Ranked variants of a minibinder against GldC

The target was the bacterial gliding motility-associated protein GldC: MKKSEIKFIVSLDDNNLPEQLHWRADDSGMEGEKECKAVMLALFDKKDQTTMRIDLWTKEMLVEEMQQFFFEMYMSMADTYMNATNNKEHADKMKSFAREFGKEVNLIK

The starting design was a 66-residue minibinder: RERPEAFEINVSIYSLNDDDGELAEFPPTVYMERAIDDDGDDVLRLRVYYEVNGEEREVDIYLLLR

Backbone model:
Amino acid sequence: MKKSEIKFIVSLDDNNLPEQLHWRADDSGMEGEKECKAVMLALFDKKDQTTMRIDLWTKEMLVEEMQQFFFEMYMSMADTYMNATNNKEHADKMKSFAREFGKEVNLIK
Amino acid sequence: RERPEAFEINVSIYSLNDDDGELAEFPPTVYMERAIDDDGDDVLRLRVYYEVNGEEREVDIYLLLR
């Protein structure tokens, strides 16, 4: 059995508050670590069938960047839904919502 | 430019209720502390407590510290 890890590295400031995030994935072809400003995870528990969400972001993350992150995340989640279910009608509805959100926050026309 | 609050952690847990199909939320209690993991690495440990149908759950999430 082969194991592959995705790692998240937190750097703390002088007050022990998280300031920087880096990530690395073993089988991704990347060298070293990449810095990011936000991570949003969703974990579907096998036993309880609960969805646990874990969201982290640094103090350098701007409101406008968070809005962009959410918009792009909504669009990519619709693609994942389509790939997993083959339900185009639902995926299109998800994207319609995402585009309305994008307009509301002035990311798209 | 506006910025959100300082570094934030949000943990939320949801499920559909098997009996009636309504959305259930399981509000967690989250503790964050420095620790050493089983491999000897410095970690930031998020210790999450919640209940599912009256039964306690505890989940530890480890982030590497630099």

The site centred on two target strands. Binder strand 1 paired with the one containing T51 to W57, and binder strand 5 with the one containing F8 and V10. Binder side chains covered hydrophobic target residues including M52, I54 and L56, while the binder's N-terminal loop lay across target M61 to V63. All structures and outcomes here were computed, not measured. Each variant was built from and compared with the working design, the best up to that point.

After E2S/Y14L, the binder was predicted to bind about as before. Binder E2 had rested against target V63 and shared a backbone hydrogen bond with it, whereas S2 only grazed that region. Binder L14 kept the backbone bond to target T51, which does not involve the side chain. The starting design remained the working design.

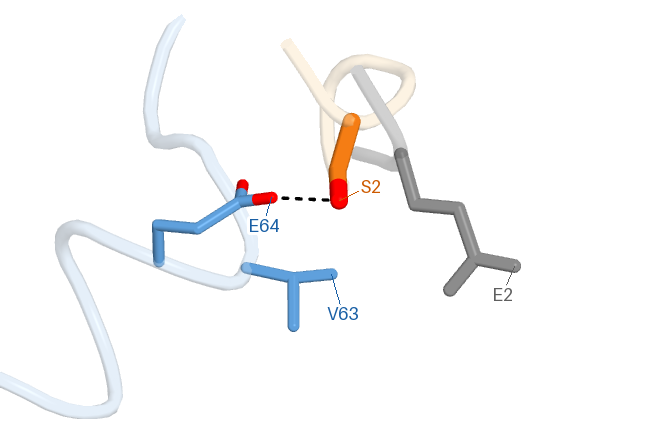
E2S is shown near target V63 and E64, with the old side chain gray, the new one orange and target residues blue. Each close-up shows one of several predicted models, with close polar atoms joined by dashes; the discussion ignores those that don't recur across predictions.

Given P4L, binding was expected to be essentially unaltered. Like proline, binder L4 lay against target M61, L62 and V63, and it added contact with target M66 and a backbone hydrogen bond to M61. These additions brought no clear benefit, and the change was not kept.

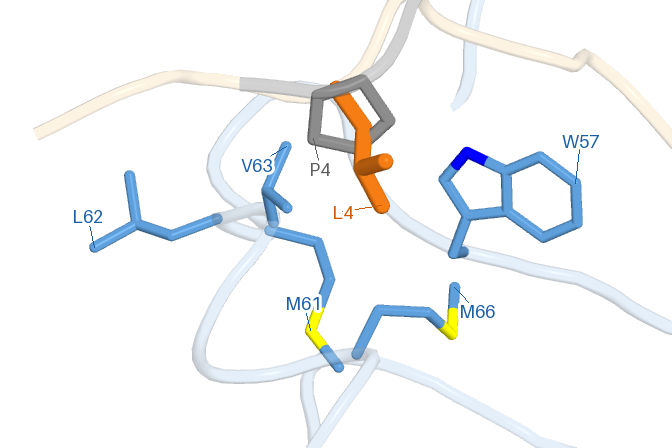
P4L is shown with target W57, M61, L62, V63 and M66.

E8H/I13V was computed to be roughly equivalent to the working design and was set aside. Binder H8 retained the backbone pairing with target W57, added hydrogen bonds to target W57 and T58, and reached K59. Binder V13 still met target T50 and M52, while binder F7 lost contact with target L56.

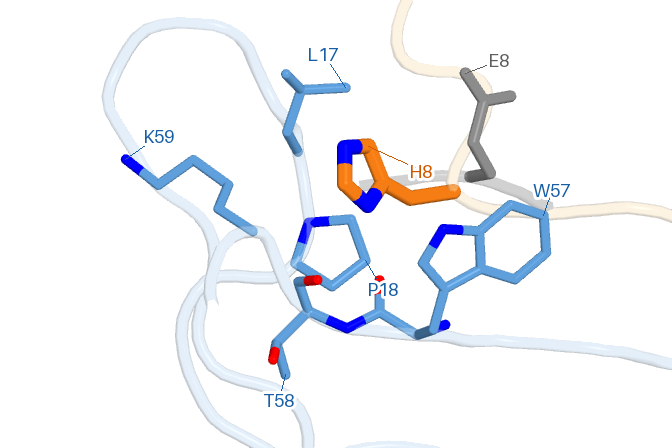
E8H is shown with target L17, P18, W57, T58 and K59.

R3V/R57H was predicted to come out about level with the working design if tested. Binder R3 had only skimmed the target, and V3 made no consistent contact. Binder H57 gave up the salt bridge from R57 to target D48, and binder N10 lost a hydrogen bond to target D55, suggesting that neither interaction was essential here. The pair was not adopted.

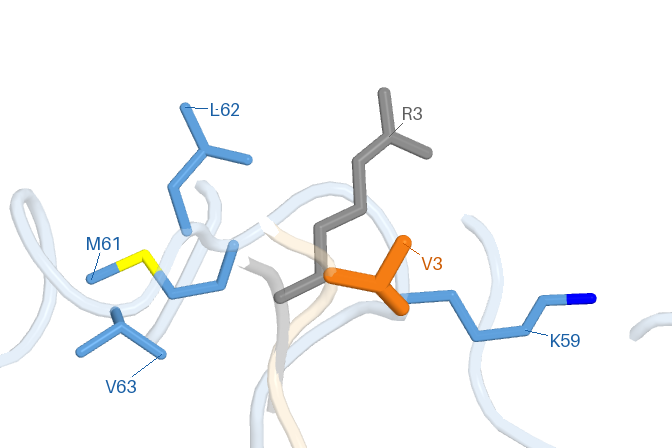
R3V is shown with target K59, M61, L62 and V63.

With E2D, the modelled complex seemed about as tightly bound, and the working design stood. The shorter binder D2 lost the backbone bond to target V63 and scarcely reached it, and binder F7 again left target L56. As with serine, the result suggested that position 2 contributed little at this stage.

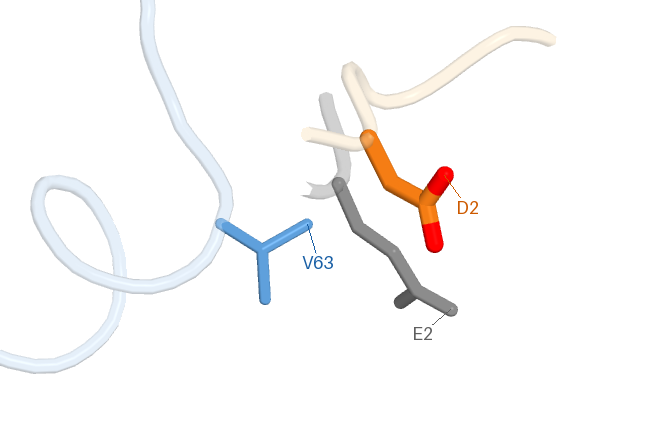
E2D is shown beside target V63.

The P4L/E8Y/N10R variant's predicted engagement with the target intensified, and it became the working design. Binder L4 lay among target W57, M61, V63 and M66. Where binder E8 had met only target W57, the broad ring of Y8 also reached target L17, P18 and K59. Binder R10 kept the backbone pairing with target D55 and replaced a hydrogen bond with a salt bridge to that acidic residue.

Elsewhere, binder I9, Y14 and L44 gained contact with target P18, R53 and L12, respectively. Binder F7 withdrew from target P18 and L56, and binder S15 lost its bond to target Q49. P4L alone had been neutral, so the gain probably required at least one of the other changes, but neither was isolated.

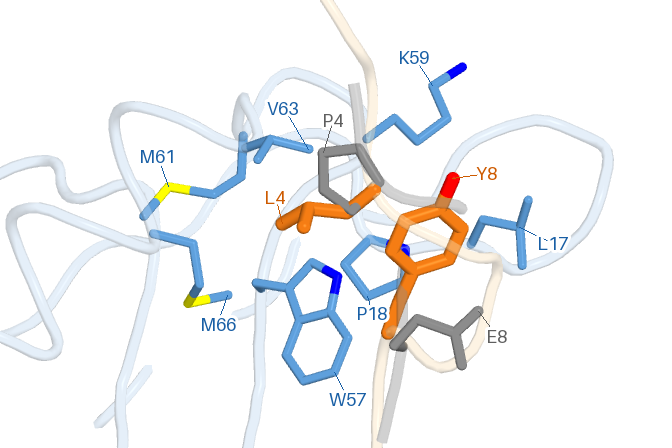
E8Y and P4L are shown with target L17, P18, W57, K59, M61, V63 and M66.

After Y14W/L63V, the binder was predicted to bind far more loosely, and the pair was dropped. Binder W14 held the backbone bond to target T51 but lost the tyrosine's contact with target R53. The shorter binder V63 reached target V10 but no longer L56, and neighbouring binder L64 lost its backbone bond to target F8. Both paired strands were affected, so either change could have been responsible.

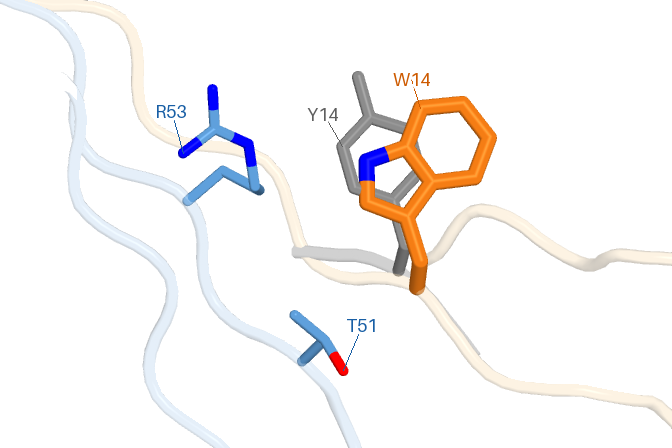
Y14W is shown with target T51 and R53.

Given I9R/V52Y, binding was expected to diminish, and the working design was retained. Binder R9 still lay against target P18 and L56 and added a hydrogen bond to the backbone of target N16. Binder Y52 kept valine's contact with target D48, bonded to its backbone and reached target T50. However, binder R10 lost its salt bridge, and binder F26 and Y50 came away from target T50 and M52, respectively. A charge in a nonpolar spot or crowding by the new ring may have outweighed the added bonds.

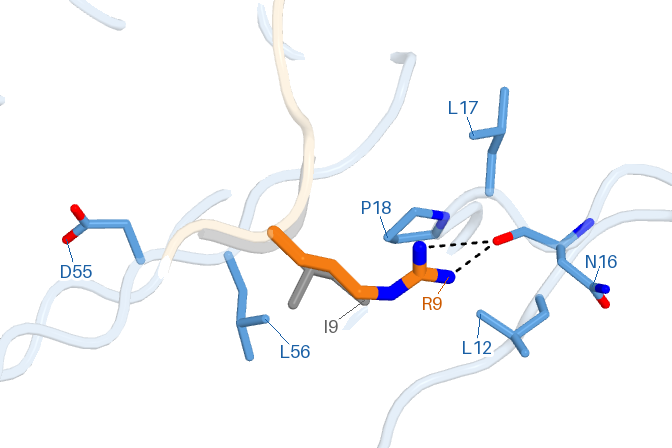
I9R is shown with target L12, N16, L17, P18, D55 and L56.

F7G was computed to be better than the working design and was carried forward. Binder F7 by then only brushed target W57, and G7 sat lightly beside target L17, P18 and W57 to K59. Binder Y8 gained contact with target D55 and binder V11 with target M52, although binder R10 lost its salt bridge. Glycine's small size and backbone freedom probably let the adjoining strand settle against the target.

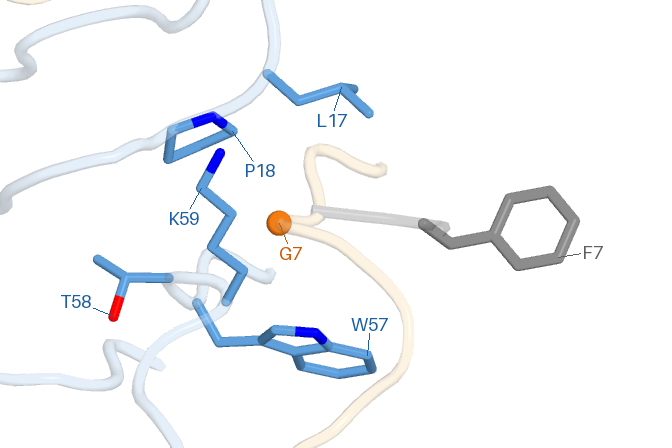
F7G is shown with target L17, P18, W57, T58 and K59, with the old binder laid onto the new pose.

G7L was predicted to come out far behind the working design if tested, so glycine stayed. Binder L7 made only marginal contact with target W57. Binder L4 and A6 lost backbone hydrogen bonds to target M61 and W57, respectively, and binder Y8 shifted from target D55 toward L17, P18 and T58. Restoring a side chain apparently displaced the loop.

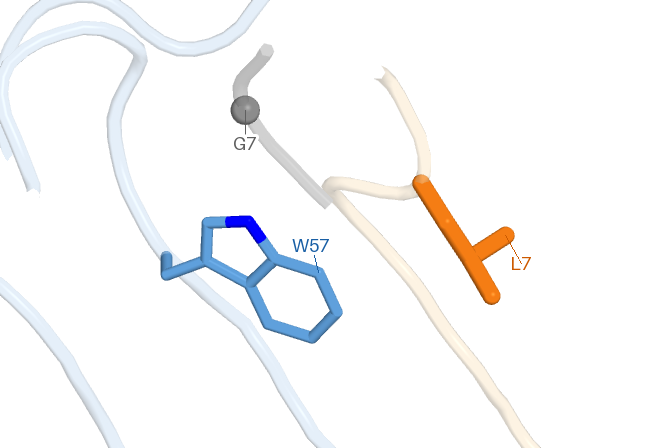
G7L is shown beside target W57, with the old binder laid onto the new pose.

With F26L/L64I, the modelled complex seemed more tightly bound, and both changes entered the working design. Binder F26 had no persistent target contact, and L26 just reached target T50. Binder I64 reproduced leucine's contacts with target K7 and I9 and its backbone bonds to target F8 and V10. The contacts did not explain the gain, although isoleucine's preference for strands may have helped.

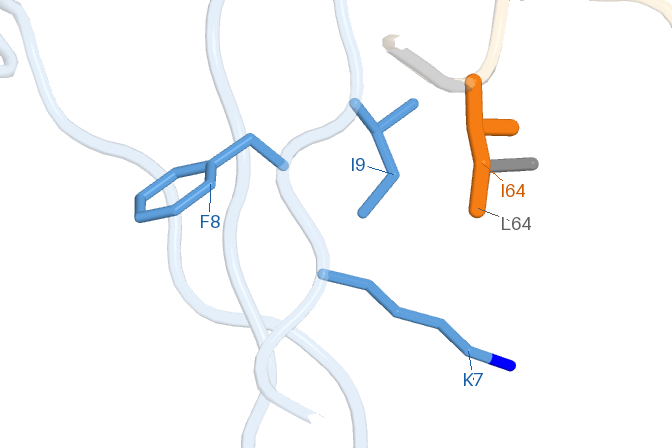
L64I is shown with target K7, F8 and I9.

The L4Y/G7W/Y14T variant's predicted engagement faded sharply, and it was discarded. Binder Y4 left the patch formed by target W57, M61 and V63 for faint contact with target N16 to P18, and binder R1 and E2 lost interactions with target L62 to E64. Binder W7 hardly met target W57, while binder T14 kept its backbone bond but lost target R53. Bulk at position 4 or 7 plausibly dislodged the loop, though the changes were not separated.

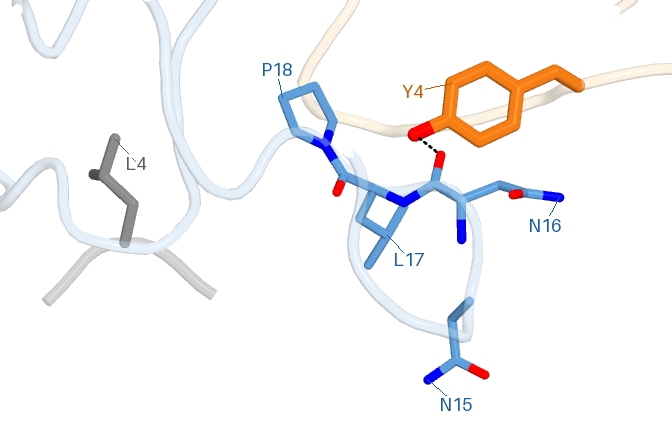
L4Y is shown with target N15, N16, L17 and P18, with the old binder laid onto the new pose.

After Y8R/S12W, the binder was predicted to bind much more weakly, and neither change was kept. Binder R8 stayed on target W57 but lost the tyrosine's contact with target D55. Binder W12 kept the backbone pairing with target R53, leaned against that residue and hydrogen-bonded to target D55, while binder V11 lost target M52. The large indole may have unsettled the strand, but a cost from arginine could not be excluded.

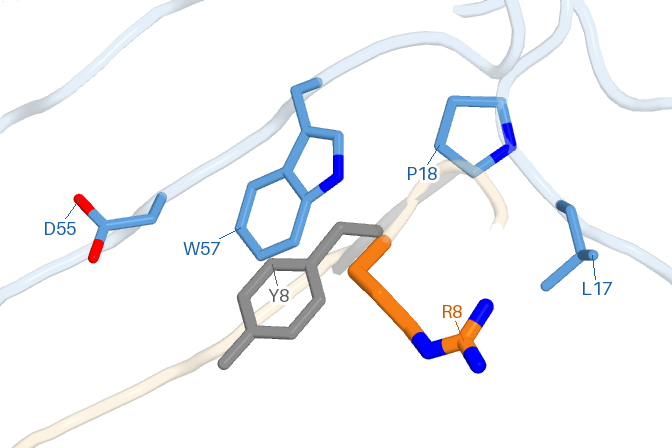
Y8R is shown with target L17, P18, D55 and W57.

Given I13V, binding was expected to stay much the same. Binder V13 contacted target M52 as isoleucine had, suggesting that the smaller branched side chain was sufficient. The working design kept I13.

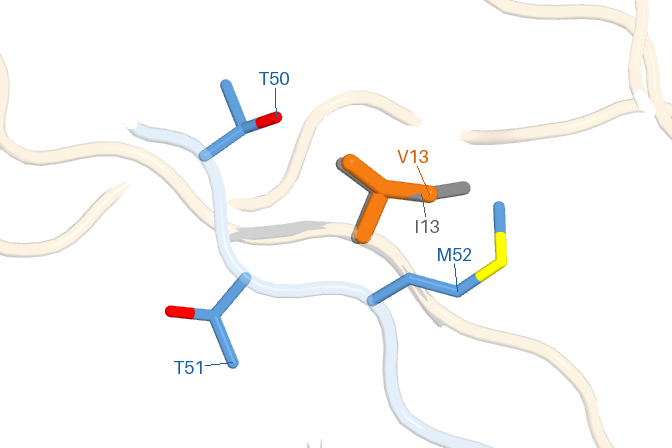
I13V is shown with target T50, T51 and M52.

I13Y was computed to be far worse than the working design and was rejected. Binder Y13 retained contact with target M52 and added T50, and binder R3 gained target L62. These contacts did not account for the decline. A large ring with a polar hydroxyl may have fitted poorly in a space suited to isoleucine or valine.

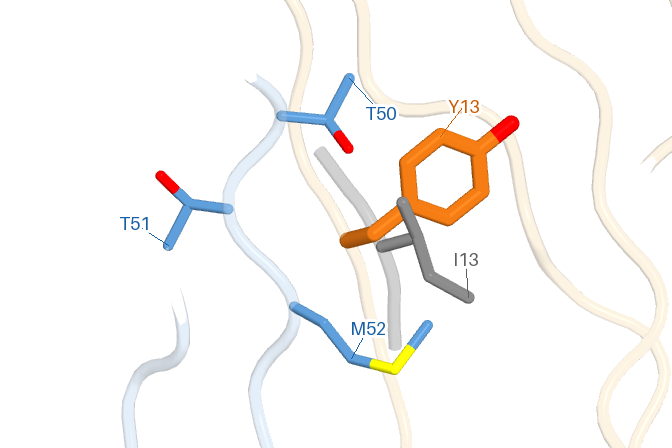
I13Y is shown with target T50, T51 and M52.

Y8V was predicted to come out roughly level with the working design if tested, and tyrosine was retained. Binder V8 preserved both the backbone bond and the side-chain contact with target W57 but lost target D55, and binder L44 lost target V10. An aromatic ring at position 8 therefore appeared dispensable in this background.

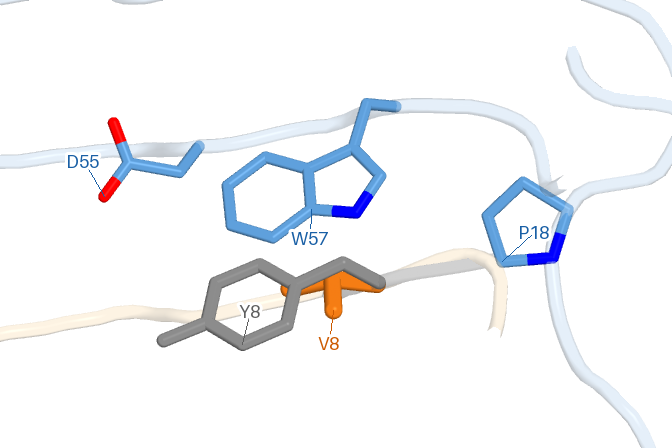
Y8V is shown with target P18, D55 and W57.

With G7L, now made alongside binder L26 and I64, the modelled complex seemed far more loosely bound, and the change was dropped. Binder L7 again only grazed target W57. Binder A6 lost its bond to target W57, and binder Y8 and V11 lost target D55 and M52, respectively. New contacts from binder R3, L4 and Y8 did not compensate, supporting the inference that this loop fitted best with glycine.

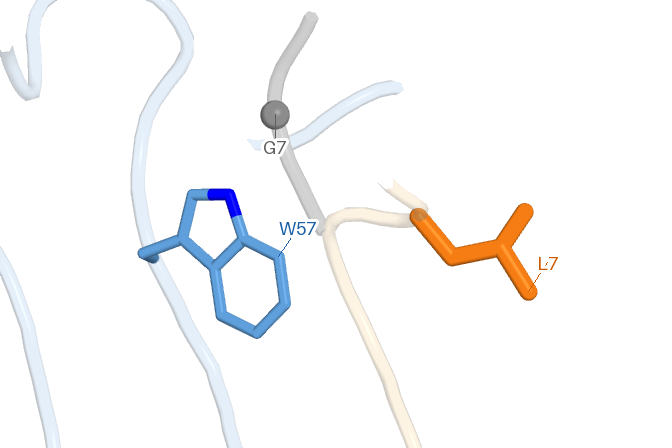
G7L is shown next to target W57, with the old binder superimposed on the new pose.

The best design overall carried P4L/F7G/E8Y/N10R/F26L/L64I. It was predicted to bind far better than the start, and its interface was modelled with confidence. Its sequence was: RERLEAGYIRVSIYSLNDDDGELAELPPTVYMERAIDDDGDDVLRLRVYYEVNGEEREVDIYLILR

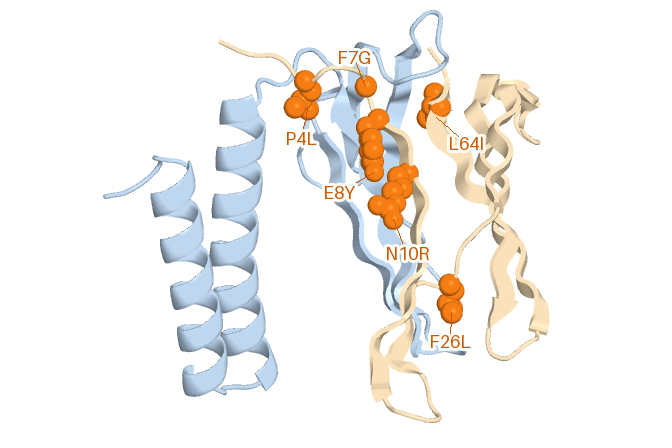
The whole final complex is shown with the target pale blue, the binder pale orange and side chains that differ from the start as orange spheres.

The predictions favored a binder that paired its backbone with both target strands, through binder positions 8, 10, 12 and 14 along target W57, D55, R53 and T51, and positions 64 and 66 along target F8 and V10. Aliphatic side chains covered the hydrophobic surface, with binder I9 on target P18 and L56, binder V11 and I13 on target M52, and binder I61, L63 and L65 across target I54, L56, V10 and L12. Binder position 13 suited isoleucine or valine, and position 8 accepted tyrosine or valine against target W57. In the binder's loop, the clearest preference was glycine at position 7, with L4 resting among target W57, M61 and V63. Binder L26 and I64 were favored as a pair.

The predictions disfavored bulky side chains at binder position 7 and tyrosine at position 13. Arginine at 8 or 9, larger rings at 4, 12, 14 or 52, threonine at 14 and valine at 63 were also suspect, though each appeared only in combination. Extra hydrogen bonds and salt bridges were a poor guide to predicted binding, which appeared to depend more on side chains that left the binder's loop and paired strands seated against the target.